Student: What is the target, and where does the binder sit on it?

Tutor: It is a DUF3194 domain-containing protein from the TACK group of archaea. The site is an exposed β-strand edge and the helix beside it. Nothing here is measured in a lab: the structures and every effect come from computation.

Student: The target sequence is METVEDIGLPELTSEQIEELCSVAEEAARKHVLSKVSPKRIESLNISVETEGTKPVTITVDVEVSLSPIMKNFNVEKLADEAVKEAFSSVEKYLRELKCQSEK

The starting minibinder is QVRESAALREFLPGDVPFAFRRVEVLSPGTWRVARMLVIAPRSMAGQAEEIYREAARRFRERFGLRPGREPEVFFEVR

In silico complex, binder last:
């Protein structure tokens, strides 16, 4: 017997959406600060937005500006890594929700 | 036909996710990276192309294409 996959995440509540956005932002910010001293950051803008519930759209937008003193630092890689860390945290959060909802 | 960029999201079990990515240089030393992830339940798999098309439209409108030096915008489909 092939079970019909209960493959969707449950519809996220407003509270879960807020937590998801917070987790994503925190992950991105933590990553940047783990690589660069706050003193060298001229600006760090992290925007996490959601839209909808089925389908849900999650957008992470990271803008990083470092001091000119940061010679040869790969700012693109830093921003890209921050976005990836944010989505890693989102995925972990969603997988944990799915695991809990299976019971 | 939709062609995909090399940057792909990992598939969440049971869902139909799409990922869109844009990298932009705003000024020397300032970089912006954005990614949009769309997650739809498998029950909506028959609507995947419609969902993809709408998401791609919103991504393009939000992050735009610059005249003259537009980076290539790739849409990823899993």
């Amino acid at each position: 017997m092939e079970t019909v996959e209960d493959i969707g995440l449950p519809e996220l509540t407003s509270e879960q959406i807020e937590e998801l956005c917070s987790v994503a932002e925190e992950a991105a910010r933590k990553h940047v600060l783990s690589k660069v001293s706050p003193k060298r950051i001229e600006s760090l803008n992290i925007s996490v937005e959601t839209e909808g519930t089925k389908p849900v759209t999650i957008t992470v937008d990271v803008e990083v500006s470092l001091s000119p003193i940061m010679k040869n630092f790969n700012v693109e890689k830093l921003a890209d890594e921050a976005v990836k860390e944010a989505f890693s945290s989102v995925e972990k959060y969603l997988r944990e929700l799915k695991c809990q909802s299976e019971k | 036909q939709v062609r995909e960029s090399a940057a792909l999201r990992e598939f969440l079990p049971g869902d139909v996710p799409f990922a869109f990515r844009r990298v932009e240089v705003l000024s020397p030393g300032t970089w912006r990276v954005a990614r949009m992830l769309v997650i739809a339940p498998r029950s909506m798999a028959g609507q995947a192309e419609e969902i993809y098309r709408e998401a791609a439209r919103r991504f393009r409108e939000r992050f735009g294409l610059r005249p003259g030096r537009e980076p290539e915008v790739f849409f990823e489909v899993r």

How do they meet?

Tutor: The binder's third strand pairs with the target's edge strand, from Val56 to Val64, through backbone hydrogen bonds. Its side chains reach the target's helix on one face, while the binder's own helix lies over the target's sheet on the other.

Student: In the first trial, does L12R/R35K/A40G loosen the binder's hold?

Tutor: Yes, the predicted hold is reduced, so the starting design stays. Binder Lys35 keeps arginine's contacts with target Val60, Val83 and Phe87, but loop position 12 loses its light touch on target Glu91 and Leu94. Gly40 may also make the strand floppier.

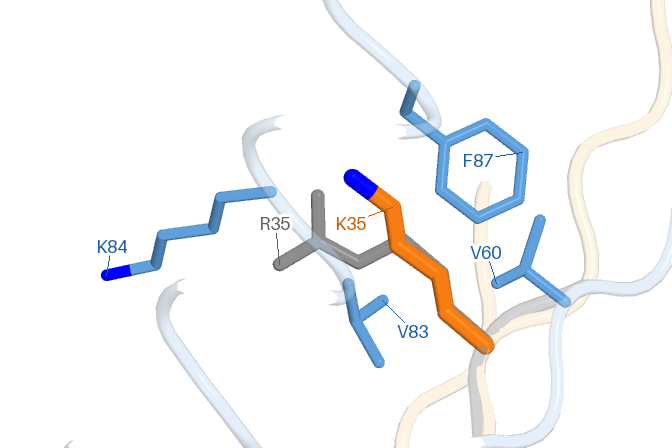
R35K near target Val60, Val83 and Phe87, with the old side chain gray, the new one orange and target residues blue. The close-ups each come from a single predicted structure, whose polar contacts are dashed; a bond that most other predictions lack is treated as absent in the text.

Student: Does the V25E/R35E/M36T variant lose affinity?

Tutor: No, it gains predicted affinity and becomes the best design so far. On the pairing strand, Thr36 trades methionine's packing against target Thr57 for a hydrogen bond to Thr59. Glu35 still meets target Phe87, and position 25 stays out of contact. The new bond may help, but no mutation is isolated.

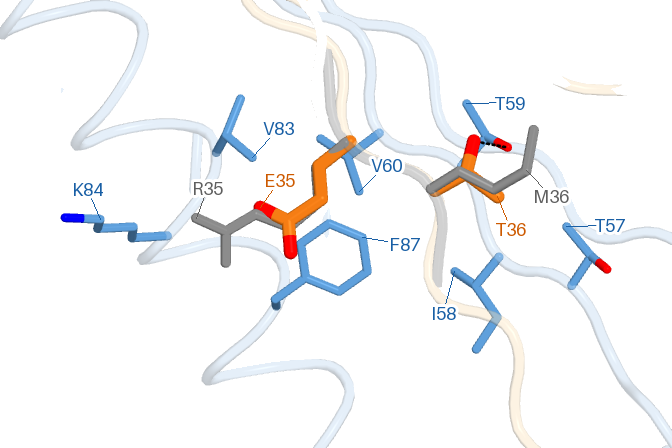
R35E and M36T beside target Thr57, Thr59 and Phe87.

Student: True or false: L12D/E35D/T36E weakens binding.

Tutor: True, as modelled, so it is dropped. Binder Asp35 keeps its backbone pairing, but Glu36 gives up the hydrogen bond to target Thr59. Asp12 exchanges packing on target Arg95 for a salt bridge with Lys98, apparently too little compensation.

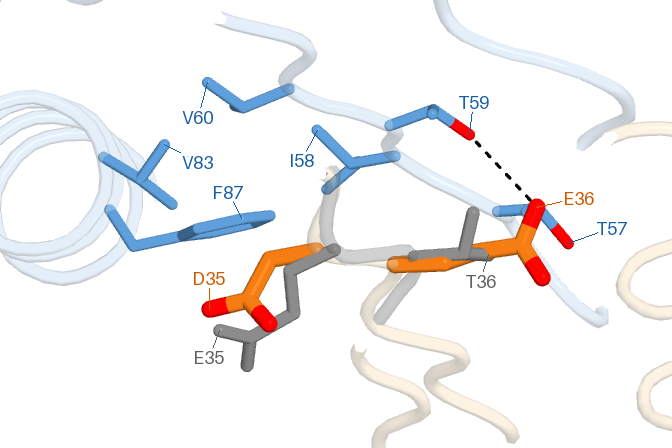
E35D and T36E near target Thr57, Thr59 and Phe87.

Student: Does D15M/R58D/R62T reduce the hold?

Tutor: Yes, the computed hold is reduced. Met15 settles against target Gly8 and Leu9, but the binder's helix loses its salt bridges from Arg58 to target Glu51 and from Arg62 to Glu49. That acidic patch probably prefers positive partners.

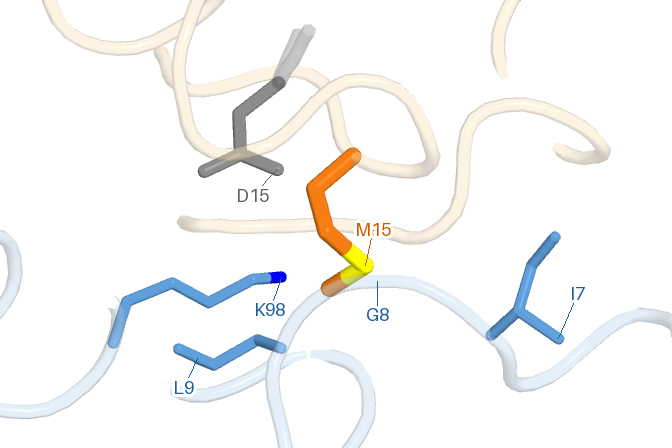
D15M beside target Gly8 and Leu9.

Student: Does R9F/V38I/R62I cost affinity?

Tutor: Yes, predicted affinity is lost. Binder Phe9 only grazes the target, and Ile38 shifts from target Pro55 to Thr57. Uncharged Ile62 cannot bridge to target Glu49, a plausible cause shared with the previous trial.

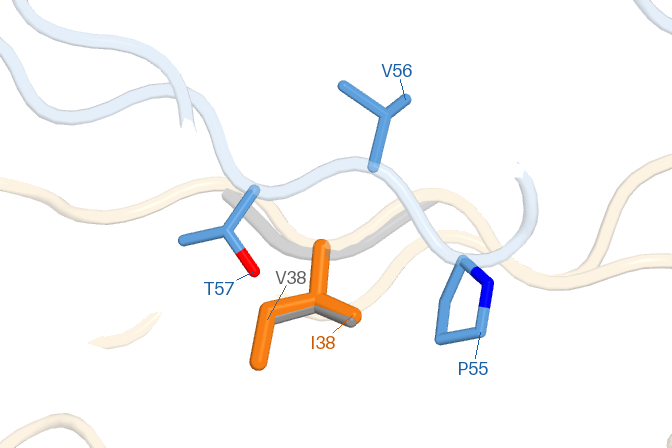
V38I near target Pro55 and Thr57.

Student: True or false: F11Y/I39L/P41H makes a weaker binder.

Tutor: False; predicted binding barely shifts, and the mutations are not kept. Binder Tyr11 sits more loosely on the target's helix, and Leu39 keeps its backbone bond to target Val56 but loses side-chain packing. His41 gains contact with target Ile7 and Gly8, perhaps offsetting this.

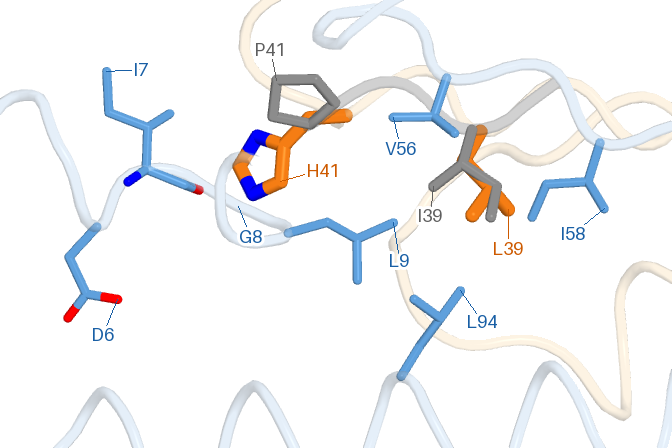
I39L and P41H near target Ile7, Gly8 and Val56.

Student: Does F11L/V33L/R62K loosen the grip?

Tutor: No, the modelled grip is about the same, so nothing carries forward. These swaps conserve chemistry: binder Leu11 still rests on target Glu91 and Leu94, Leu33 covers target Ala79, Asp80 and Val83 as valine does, and Lys62 retains the bridge to target Glu49.

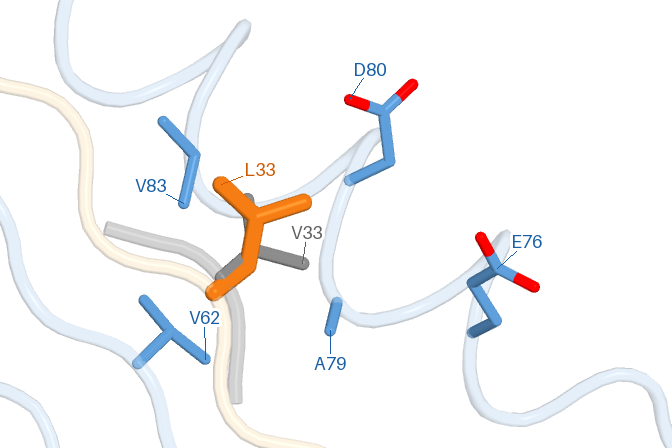
V33L against target Ala79, Asp80 and Val83.

Student: Does the L8P/D15E/P17T variant lose affinity?

Tutor: No, predicted affinity rises, making this the best design so far. Binder positions 8 and 17 make no lasting contact. Where Asp15 only brushes the target, the longer Glu15 hydrogen-bonds to the backbone of target Leu9 and forms a salt bridge with Lys98. Extra reach may explain the gain, though the other mutations could reshape the loop.

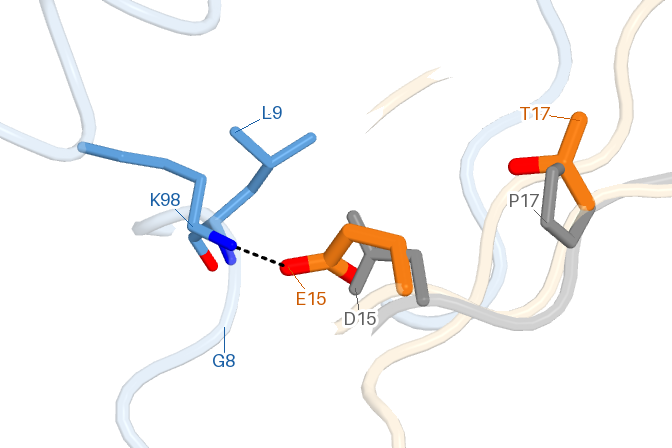
D15E and P17T, with target Gly8, Leu9 and Lys98.

Student: True or false: R3Y/V33K/L37V weakens binding.

Tutor: False; computed binding hardly moves, and the set is left behind. Tyr3 loses arginine's bridge to target Glu76. Binder Lys33 keeps valine's packing and bridges to target Asp80, but binder Arg21 loses its own bridge there. Val37 still touches target Phe87.

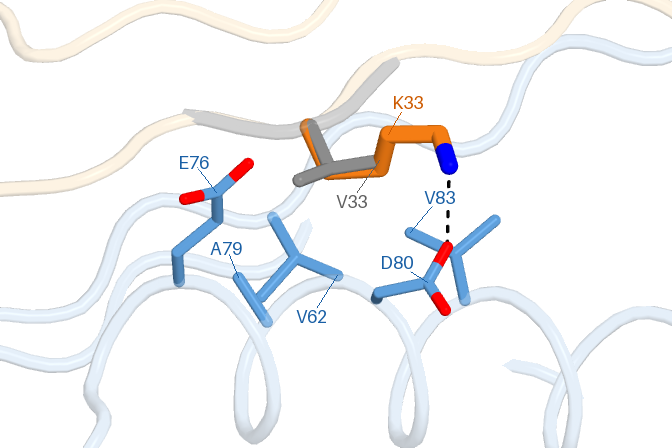
V33K beside target Ala79, Asp80 and Val83.

Student: Does R3H alone reduce the hold?

Tutor: No, the predicted hold is essentially unaffected, and the binder keeps Arg3. Histidine loses the salt bridge to target Glu76, suggesting that this bridge contributes little.

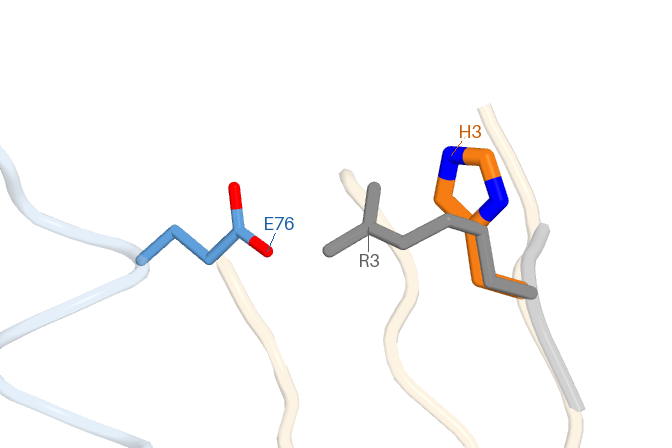
R3H near target Glu76.

Student: Does W31V/A34T/L37V cost affinity?

Tutor: No, modelled affinity is preserved, without a gain worth keeping. All three strand positions retain their partners, and even the much smaller Val31 reaches target Val75 and Glu76. Valine and threonine suit β-strands, which may help them fit.

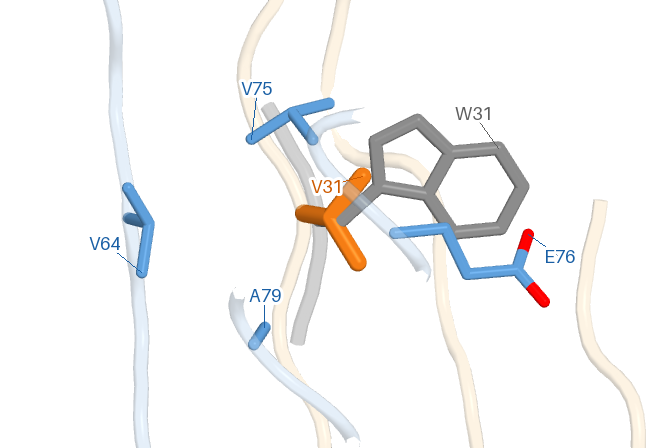
W31V against target Val75 and Glu76.

Student: True or false: E35L makes a weaker binder.

Tutor: False; predicted binding stays level, and Glu35 remains. Leucine keeps the backbone bond to target Val60 and packs against Val83 as well as Phe87. The binder apparently needs no negative charge here, yet gains nothing from a greasier side chain.

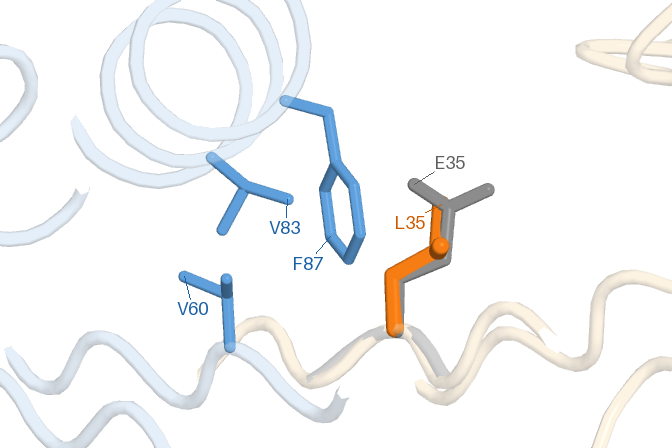
E35L beside target Val60, Val83 and Phe87.

Student: Does F11M/R21I/V33T loosen the hold?

Tutor: No, the computed hold is about the same, and these are not adopted. Binder Met11 loses phenylalanine's contacts with target Phe87 and Val90. Ile21 gives up the bridge to target Asp80, but Thr33 hydrogen-bonds to that aspartate while keeping valine's packing, possibly compensating.

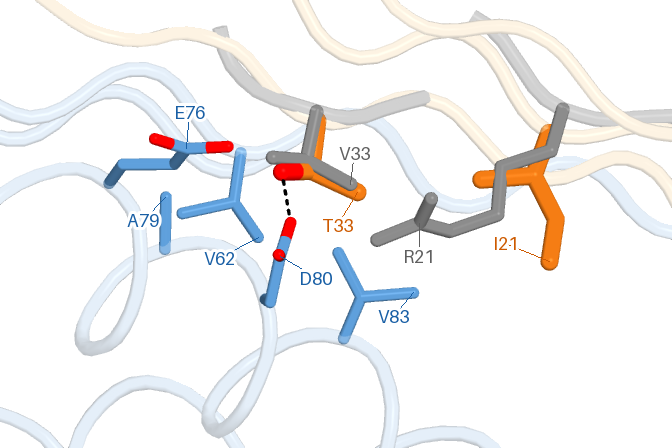
V33T and R21I near target Ala79, Asp80 and Val83.

Student: Does the A40R variant lose affinity?

Tutor: No, it gains predicted affinity and is now the best design so far. At the end of the pairing strand, Arg40 lies against target Pro55, as alanine does, and forms no salt bridge. Small shifts appear elsewhere, but the contacts do not clearly explain the gain.

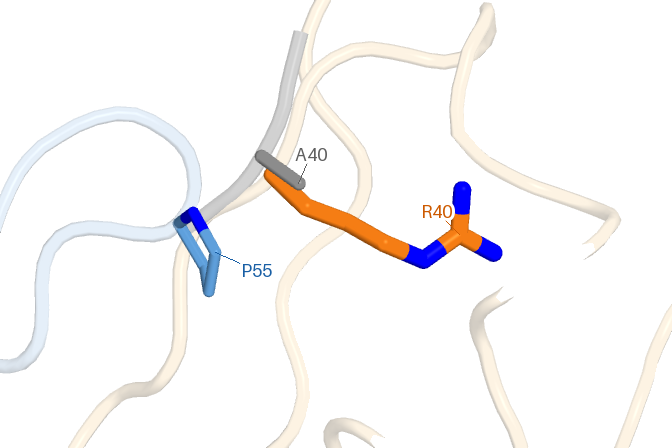
A40R beside target Pro55.

Student: True or false: L37V alone weakens binding.

Tutor: True, predicted binding weakens, so Leu37 stays. Valine keeps the backbone bond to target Ile58 and still touches Phe87, while binder Glu15 loses its bridge to target Lys98. The mutation appears in two earlier neutral combinations, so its cost may depend on the surrounding sequence.

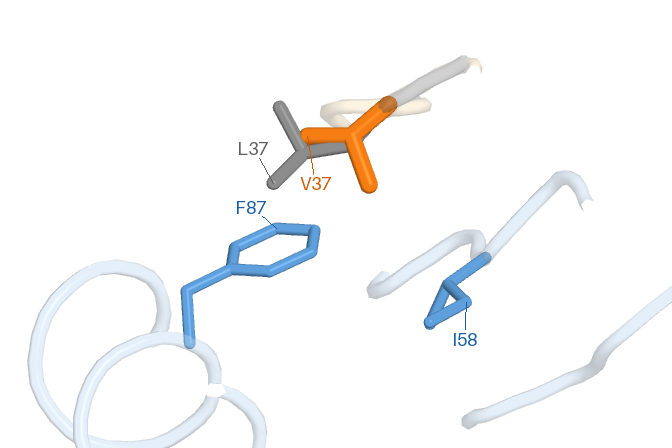
L37V next to target Ile58 and Phe87.

Student: Does E35M/I39M/R62K reduce the hold?

Tutor: Yes, the modelled hold is reduced. Binder Met35 and Lys62 keep their partners, and Met39 even adds target Ile58 and Leu94. However, the binder's loop loses contacts with target Phe87, Arg95 and Lys98. Perhaps the longer Met39 displaces it.

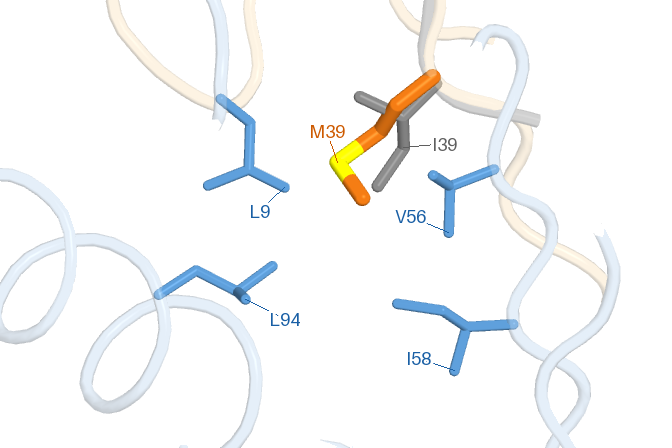
I39M among target Val56, Ile58 and Leu94.

Student: Does F11V/V33A/R58T cost affinity?

Tutor: Yes, predicted affinity falls sharply. Binder Val11 no longer reaches target Phe87 or Val90, Ala33 loses packing on target Asp80 and Val83, and Thr58 loses the bridge to target Glu51. Shrinking three separate contact points probably adds up.

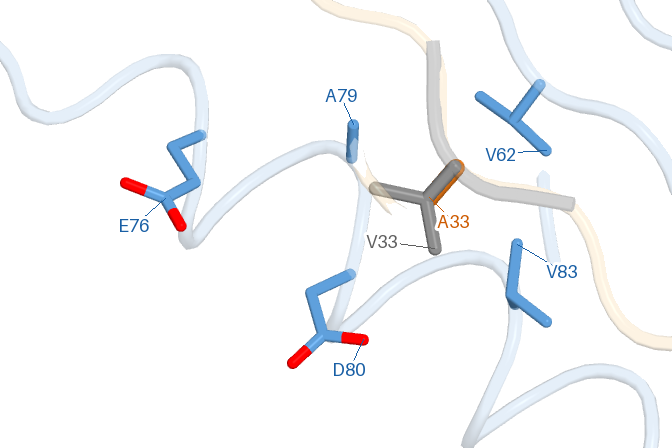
V33A near target Ala79, Asp80 and Val83.

Student: True or false: R3M/E35K/M44A makes a weaker binder.

Tutor: True, as predicted. Binder Met3 loses the seemingly dispensable bridge to target Glu76, and Ala44 loses contact with target Lys54. Lys35 still packs on target Phe87, but binder Phe11 leaves it. Both lysine variants at 35 fare worse, though always in company.

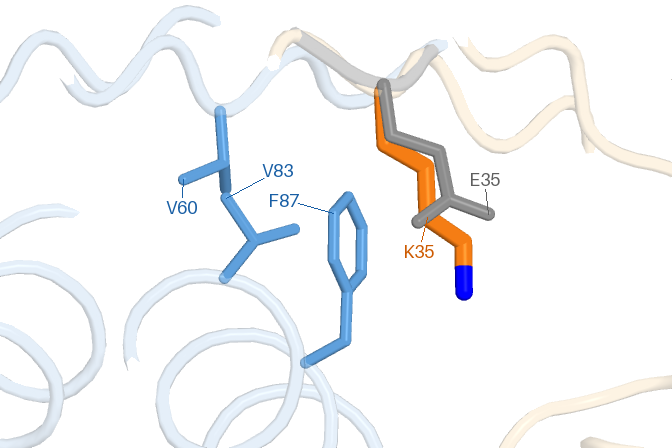
E35K beside target Val60, Val83 and Phe87.

Student: Does L12P/P13D/W31L loosen the hold?

Tutor: Yes, the predicted hold is greatly reduced. Binder Leu31 keeps tryptophan's partners, and Asp13 bridges to target Lys98 but sits near the like-charged Glu102. Pro12 loses leucine's packing on target Leu9, Glu91 and Leu94, while binder Phe11 leaves target Phe87 and Val90. Moving the proline probably distorts the loop.

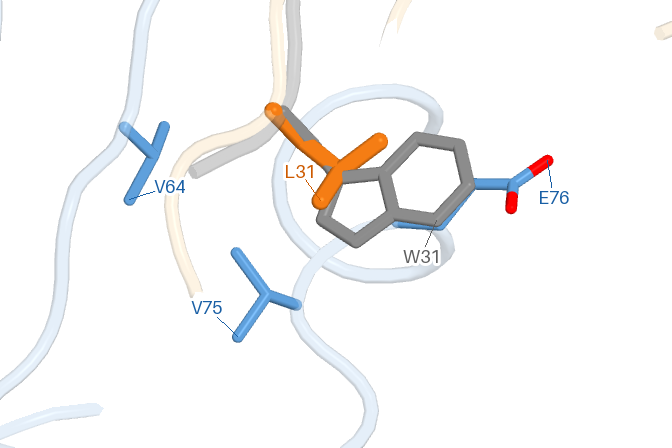
W31L against target Val75 and Glu76.

Student: Which design is best overall?

Tutor: The one carrying V25E/R35E/M36T, L8P/D15E/P17T and A40R. It is predicted to bind far better than the start, with a confidently modelled interface.

Its sequence is QVRESAAPREFLPGEVTFAFRRVEELSPGTWRVAETLVIRPRSMAGQAEEIYREAARRFRERFGLRPGREPEVFFEVR

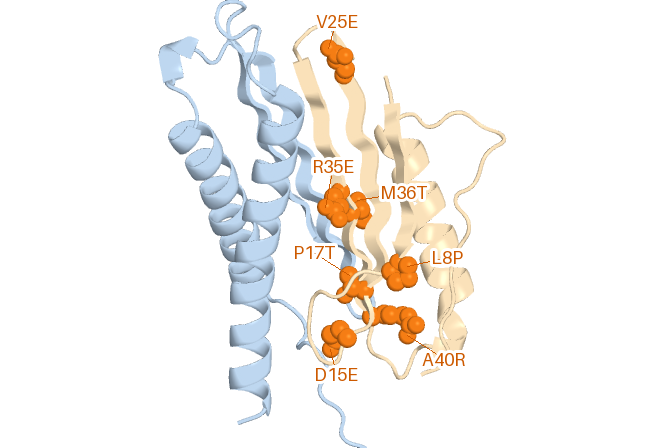
The final complex, with the target pale blue, the binder pale orange and side chains that differ from the start as orange spheres.

Student: What does this target want from a binder?

Tutor: The predictions favor a strand, binder positions 31 to 39, paired along the target's edge. On it, they favor a side chain larger than alanine at 33, threonine at 36 to bond with target Thr59, and leucine at 37 against target Phe87. Positions 31 and 35 allow some variety, and arginine helps at 40.

They also favor a loop with hydrophobic residues at 11 and 12 against the target's helix, glutamate at 15 reaching target Leu9 and Lys98, and positive charges at 58 and 62 facing target Glu51 and Glu49. They disfavor removing those charges, putting proline or a charged residue at 12, or shrinking several contacts together, although most of this evidence comes from combined mutations.